Mutating a minibinder against bis(5'-nucleosyl)-tetraphosphatase

The site on this target, the asymmetrical bis(5'-nucleosyl)-tetraphosphatase, mixes an exposed strand edge with aromatic and aliphatic side chains, bordered by charged groups. A binder must cover the greasy parts while replacing the hydrogen bonds that polar atoms would otherwise make with water.

Target sequence: MRVERSAGTVIFRLADHQILYLLLHYDLGHWDFPKGKIEKGESTEQTIRREVREETGITAIDFVPGFKETVNYIFQQKGDLIRKWVVYLLGQTSQPEVKLSFEHQGSAWLPFEEALERITFKNTREVLHAADKYLKLRGHAA

Starting binder, 69 residues: MERLRLIDTNRYPYRNRKGEDKVTVVLTFLSEDGEDEFILLIPGLPLDPPDEVIFKFSDGRIIRVPLRR

This is the structural model for those sequences.
């Protein structure tokens, strides 16, 4: 079974004293955070900055210190089983504009409850829940 | 493939690039020892999908996945 290591991020922004989370709508119909494979020689942060820029055009990300969530699951791709490890960071942006790549059909900035309902995968919902709890413990913003 | 137990089924309607209404079904299986989750995503189904789909793995194994109840 092939092992794939990826990095992604919960992205949030502040709008009218409200936390909004970024979700991407992929062509296969699911909603998820931006993420991608870690390339040789890349740090977690370097991977995330490259993938977020490629997928959304967002370049201004300030990572919240101390947040790191890792998920592990088995996923099928083209009939092959892949063990996937994804490390998630938590990043604040001041850029509300999203320029989607051709791999995505939409995006949304959503408050926590709506974002939680929109996310397709259970493990991704758990990451959002951990991120929102972390932000609330730190007093709403980094 | 190990013995897998289906523990969750979720349906996500969407509209494809042709403007057609579709559904993606996400199935979550748990390994017999409870330590691994296997996620199977079946995209592009019609809104009234078939009662089952057949999934073929690259090693030649075939599973029949019920999509109703």

All structures and binding outcomes here come from computation, and none has been measured. Every mutation is in the binder, and each mutant is compared with the template, the best design so far.

1. Phe38Leu/Phe55Val. Phe38 rests against target Ile74, Gln76 and Leu81, and Phe55 against Gln76. In the prediction, the pair seems not to matter for binding. Leu38 lies on target Ile74 and Phe75, while Val55 only grazes Gln76, so neither ring appears essential. The template stays.

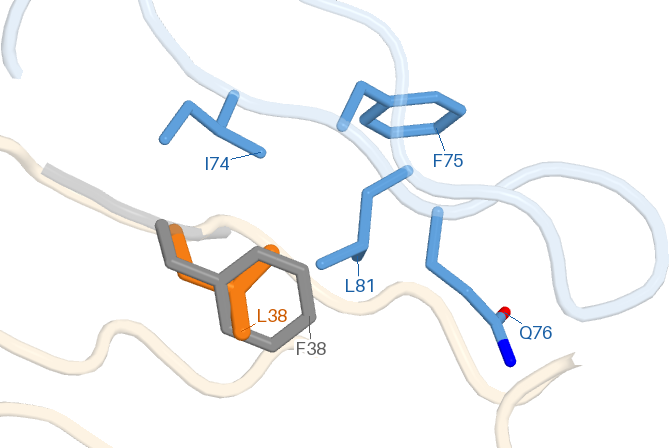
Phe38Leu near target Ile74, Phe75, Gln76 and Leu81, with the old side chain gray, the new one orange and target residues blue. Each close-up shows one of several predicted models, with close polar atoms joined by dashes; the discussion ignores those that don't recur across predictions.

2. Thr24Val. Thr24, in the second strand, hydrogen-bonds to the backbone of target Leu28. When this mutation is modeled, the complex is stabilized. Val24 packs against target Gly29, and binder Phe38 picks up target Phe75. Valine swaps a hydroxyl for a methyl, which probably suits this spot because the hydrogen bond scarcely repays the loss of water. This mutant becomes the template.

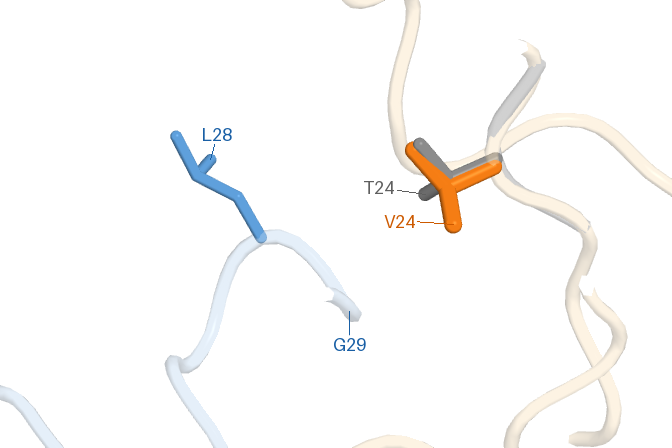
Thr24Val beside target Leu28 and Gly29.

3. Glu37Ile/Phe55Val. Glu37, in the third strand, pairs backbone to backbone with target Ile74, and Phe55 touches target Gln76. The model suggests lower affinity than before. Ile37 keeps the pairing, but Val55 makes no lasting contact. Since Val55 was tolerated in mutant 1, suspicion falls on the lost glutamate, though the contacts do not settle it. Neither mutation is kept.

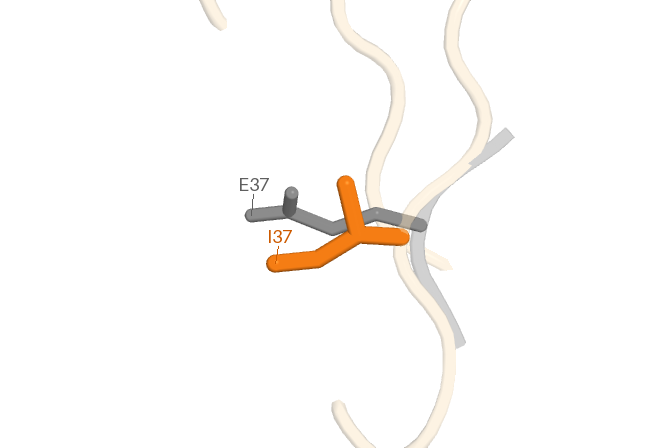
Glu37Ile, with no target residue close enough to draw.

4. Arg17Glu/Phe55Tyr. Arg17, in a loop, forms a salt bridge with target Asp27 and hydrogen-bonds to the backbone of target Phe102 and His104; Phe55 touches Gln76. The predicted verdict is greatly reduced binding, with no reliable placement of the binder. An acid facing an aspartate is the likely cause, although Tyr55 may contribute. The template stands.

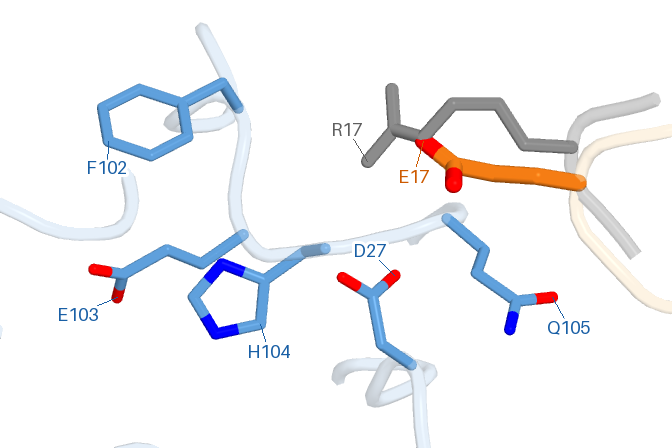
Arg17Glu near target Asp27, Phe102, Glu103, His104 and Gln105.

5. Arg15Gln/Phe38Arg. The backbone of Arg15 bonds to target Gln105, while Phe38 covers target Ile74, Phe75, Gln76 and Leu81. The pair seems to hurt predicted binding badly, and no trustworthy complex emerges. Arg38 would put a charge on a largely nonpolar patch near target Arg83, a plausible penalty, but this mutant alone cannot separate the mutations. Both are dropped.

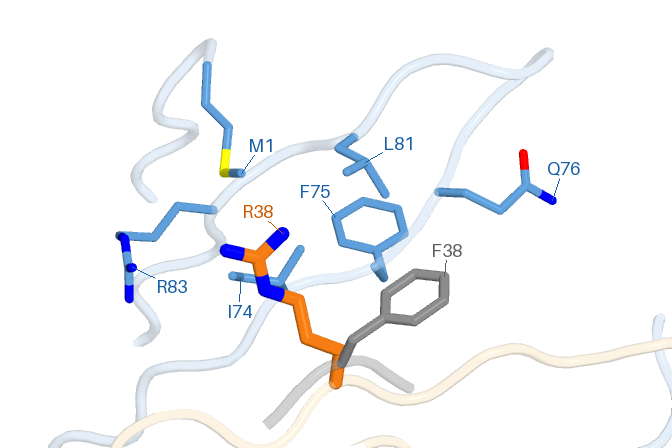
Phe38Arg laid onto the template's pose, near target Met1, Ile74, Phe75, Gln76, Leu81 and Arg83.

6. Leu40Asn/Leu41Ser. In the third strand, Leu40 touches target Gln76, and Leu41 sits among target Leu28, His30 and Phe121. The modeled complex is destabilized. Asn40 bonds to the Gln76 backbone, but Ser41 reaches only Phe121, and binder Ser58 loses its backbone pairing with target Gly79. New polar contacts apparently cannot replace the lost packing, and the template stays.

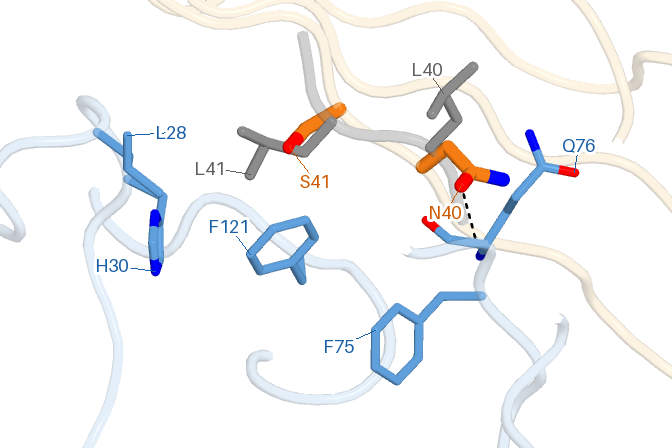
Leu40Asn/Leu41Ser near target Leu28, His30, Phe75, Gln76 and Phe121.

7. Leu41Phe. This changes only the leucine held by target Leu28, His30 and Phe121. The model leaves affinity about where it was. Phe41 keeps those partners and adds target Phe75, while binder Glu37 gains a salt bridge with target Lys122. The pocket seems to accept a ring without rewarding it here, so the template keeps leucine.

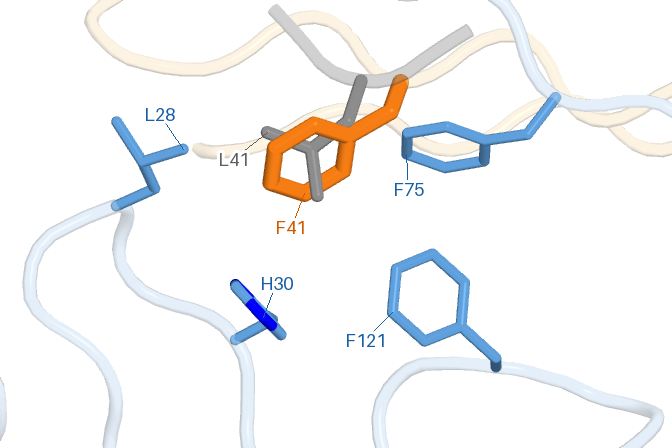
Leu41Phe among target Leu28, His30, Phe75 and Phe121.

8. Ile39Trp/Phe55Lys. Ile39 pairs with the backbone of target Ile74 and packs against target Tyr73 and Phe121; Phe55 touches Gln76. The computed verdict is much weaker binding, with no dependable pose. Tryptophan may be too bulky to let the strands pair, though the new charge at 55 could also be responsible. Neither carries forward.

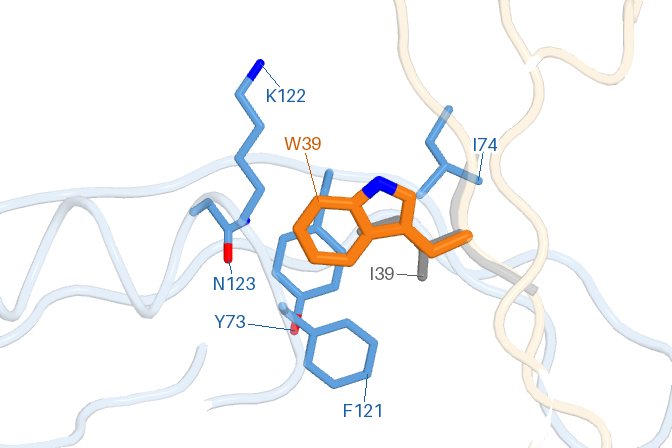
Ile39Trp near target Tyr73, Ile74, Phe121, Lys122 and Asn123.

9. Arg15Gln. Arg15, in the first strand, meets target Gln105 through its backbone. The mutation seems to make no difference to predicted binding and is not kept. Gln15 makes the same bond, as a main-chain contact allows. This points to Phe38Arg as the damaging mutation in mutant 5.

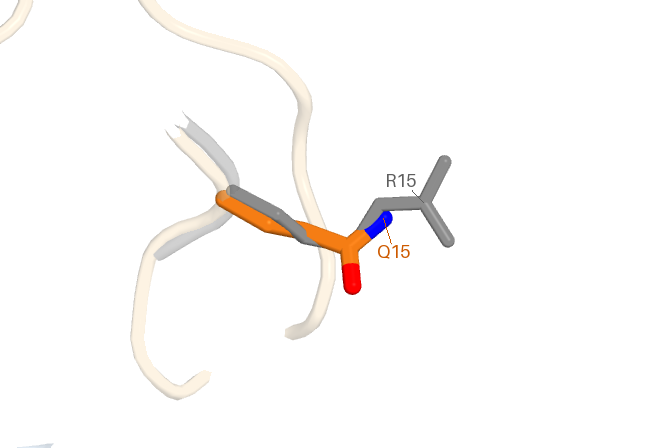
Arg15Gln, with no target residue near enough to show.

10. Arg15Gln/Leu41Phe. Arg15 bonds to target Gln105, and Leu41 contacts target Leu28, His30 and Phe121. When the two are modeled together, the complex is essentially unaffected. Phe41 keeps the leucine's partners and Gln15 only brushes Gln105. Hydrogen bonds gained by binder Tyr12 and Tyr14 may offset packing lost by Phe38. The template is unchanged.

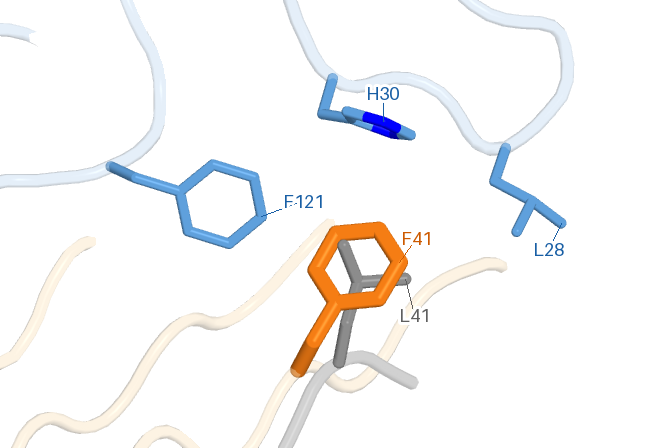
Leu41Phe beside target Leu28, His30 and Phe121.

11. Glu37Ile/Phe57Leu. Glu37 pairs with target Ile74, and Phe57, in the fourth strand, leans on target Leu81. The model suggests lower affinity and cannot place the binder with confidence. Both mutants carrying Ile37 have now lost ground, which hints that glutamate is useful, but the smaller residue at 57 may share the blame. Both mutations are discarded.

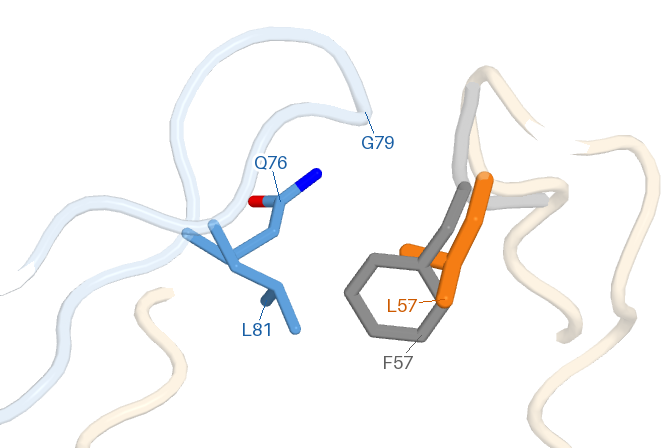
Phe57Leu near target Gln76, Gly79 and Leu81.

12. Tyr14Ser. From the first strand, Tyr14 spreads over target His25, Leu28 and Gly29. The predicted verdict is reduced binding. Ser14 hardly reaches His25 and Gly29 and no longer touches Leu28, so the loss probably reflects surface left uncovered. Tyrosine stays.

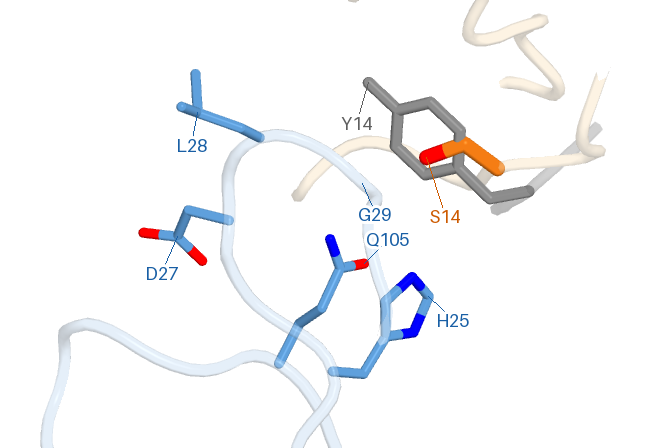
Tyr14Ser near target His25, Asp27, Leu28, Gly29 and Gln105.

13. Leu41Ile. The leucine again starts against target Leu28, His30 and Phe121. Its isomer seems to hurt predicted binding, and the pose is uncertain. Isoleucine branches next to the backbone, whereas leucine and phenylalanine branch one carbon farther out, so shape may matter as much as greasiness. The template stands.

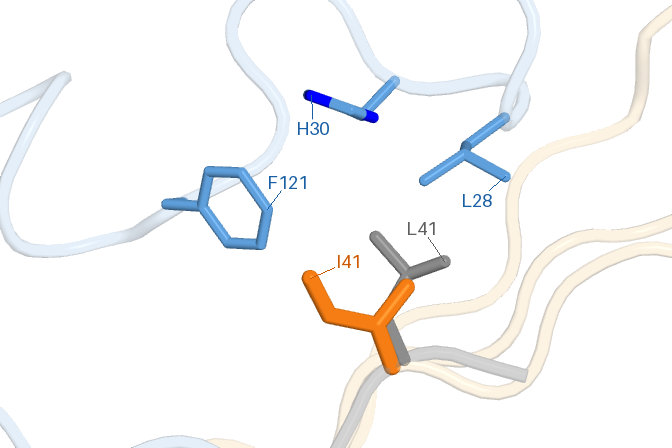
Leu41Ile beside target Leu28, His30 and Phe121.

14. Arg17Lys/Phe38Ala. Arg17 engages target Asp27, Phe102 and His104, while Phe38 covers target Ile74, Phe75, Gln76 and Leu81. The modeled complex is about as stable as before. Lys17 preserves the salt bridge and the bond to Phe102, and adds target Gln105. Ala38 touches only Ile74, but binder Ile39 gains backbone pairing with Gln76. Positive charge seems sufficient at 17, and bulk dispensable at 38. Neither mutation is adopted.

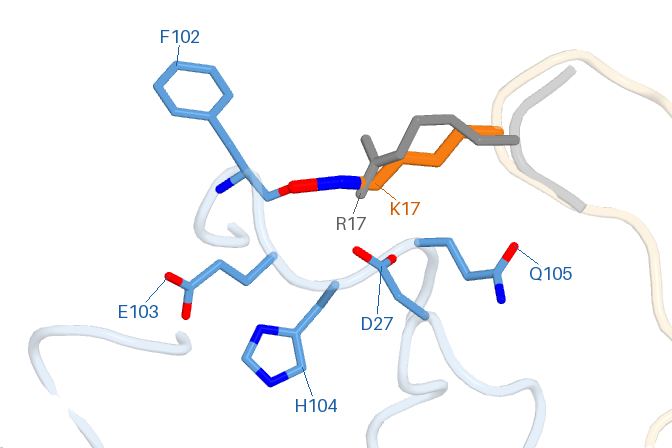
Arg17Lys near target Asp27, Phe102, Glu103, His104 and Gln105.

15. Tyr14Phe. Tyr14 lies over target His25, Leu28 and Gly29. The model suggests that affinity stays much the same. Phe14 holds those contacts and also touches target Gln105. Read alongside the serine mutant, this implies that the ring matters more than the hydroxyl. The template keeps tyrosine.

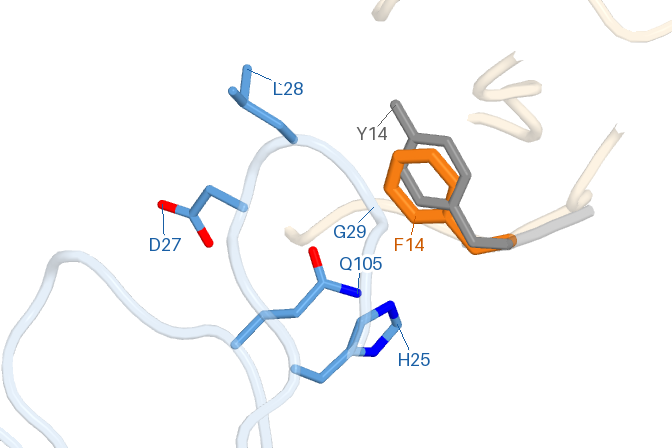
Tyr14Phe near target His25, Asp27, Leu28, Gly29 and Gln105.

16. Lys56Thr. Lys56, in the fourth strand, only skims target Gly79. The computed verdict is unchanged binding. Thr56 is just as marginal, so this side chain probably contributes little to the interface. The mutation is not kept.

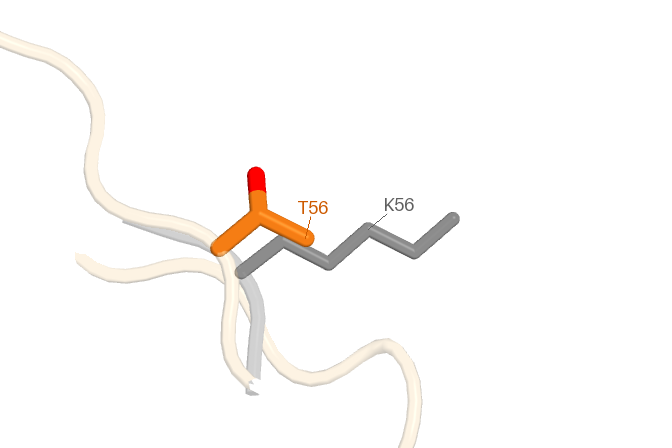
Lys56Thr, with no target residue within drawing range.

17. Tyr12Gln/Phe38Leu. Tyr12, in the first strand, packs against target Thr120 and bonds to its backbone; Phe38 covers target Ile74, Phe75, Gln76 and Leu81. The pair seems to help predicted binding greatly. Gln12 hydrogen-bonds to Thr120 and the backbone of target Arg118, while Leu38 touches only Ile74. Binder Asn10 now bonds to the Thr120 backbone, and binder Asp8 packs on target Lys122 and forms a salt bridge with Arg125. Glutamine may let this strand settle into a richer polar network, although neither mutation is tested alone. This mutant becomes the template.

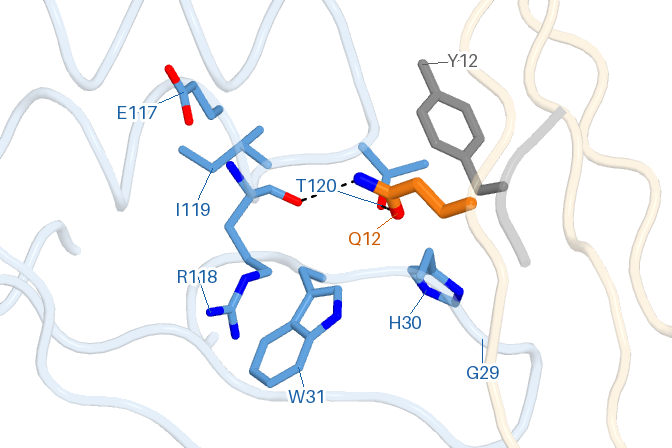
Tyr12Gln near target Gly29, His30, Trp31, Glu117, Arg118, Ile119 and Thr120.

18. Val26Ala/Leu41Phe. Val26, in the second strand, touches target Thr120 and Phe121, and Leu41 now meets target Leu28, His30, Phe75 and Phe121. When the pair is modeled, the complex is stabilized. Ala26 keeps Phe121, Phe41 contacts Leu28, His30 and Phe121, and binder Tyr14 gains a bond to the Leu28 backbone. The gain comes despite binder Glu37 nearing the like charge of target Glu126. Phe41 made no difference on the earlier template, so alanine may make room for the ring, or the new background may favor it. Both mutations enter the template.

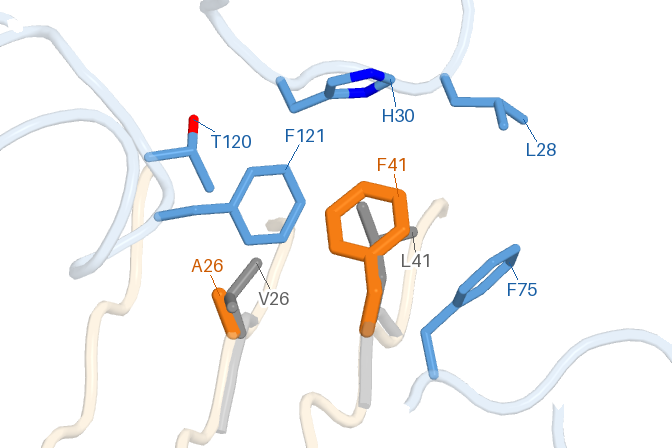
Val26Ala/Leu41Phe near target Leu28, His30, Phe75, Thr120 and Phe121.

19. Pro43Phe/Gly44Ile. In the loop after the third strand, Pro43 rests on target Leu28 and Gly44 just grazes it. The model suggests far lower affinity. Ile44 takes over Leu28, while Phe43 finds no stable partner. Backbone pairing with target Ile74 shifts from binder Glu37 to Leu38, and binder Asp36 loses its salt bridge with target Arg83. Proline and glycine may set a turn that keeps the strand in register. The template stays.

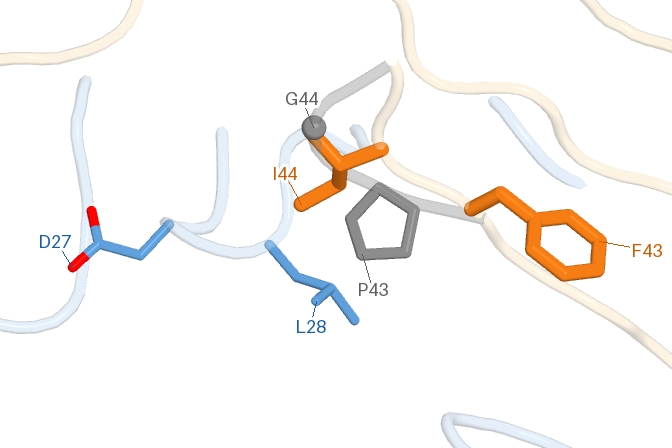
Pro43Phe/Gly44Ile beside target Asp27 and Leu28.

The best design overall is mutant 18, carrying Tyr12Gln/Thr24Val/Val26Ala/Phe38Leu/Leu41Phe. It is predicted to bind far better than the starting design, with a confidently modeled interface.

Final sequence: MERLRLIDTNRQPYRNRKGEDKVVVALTFLSEDGEDELILFIPGLPLDPPDEVIFKFSDGRIIRVPLRR

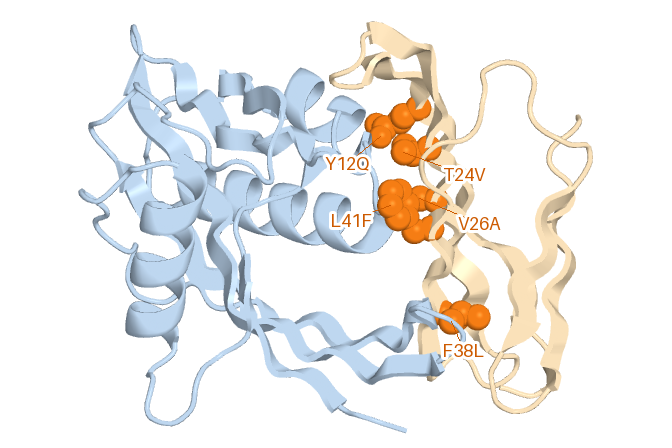
The whole final complex, with the target pale blue, the binder pale orange and the side chains that differ from the start as orange spheres.

The predictions favor a binder whose third strand pairs with target Ile74, with Ile39 against target Tyr73, Phe75 and Phe121. Position 41 wants leucine or phenylalanine to meet target Leu28, His30 and Phe121, and the best design combines the ring with alanine at 26. The target's Leu28 and Gly29 are best served by an aromatic ring at binder position 14 and valine at 24. On the polar border, the model favors a positive residue at 17 for target Asp27, and Gln12, Asn10 and Asp8 along the target stretch from Arg118 to Arg125. Positions 15 and 56 look permissive, and 38 accepts nonpolar residues of varied size.

The predictions argue against serine at 14, isoleucine at 41 and arginine at 38. On the less certain evidence of paired mutations, they also disfavor an acid at 17, isoleucine at 37, tryptophan at 39, polar residues at 40 and 41, and bulky replacements for Pro43 and Gly44.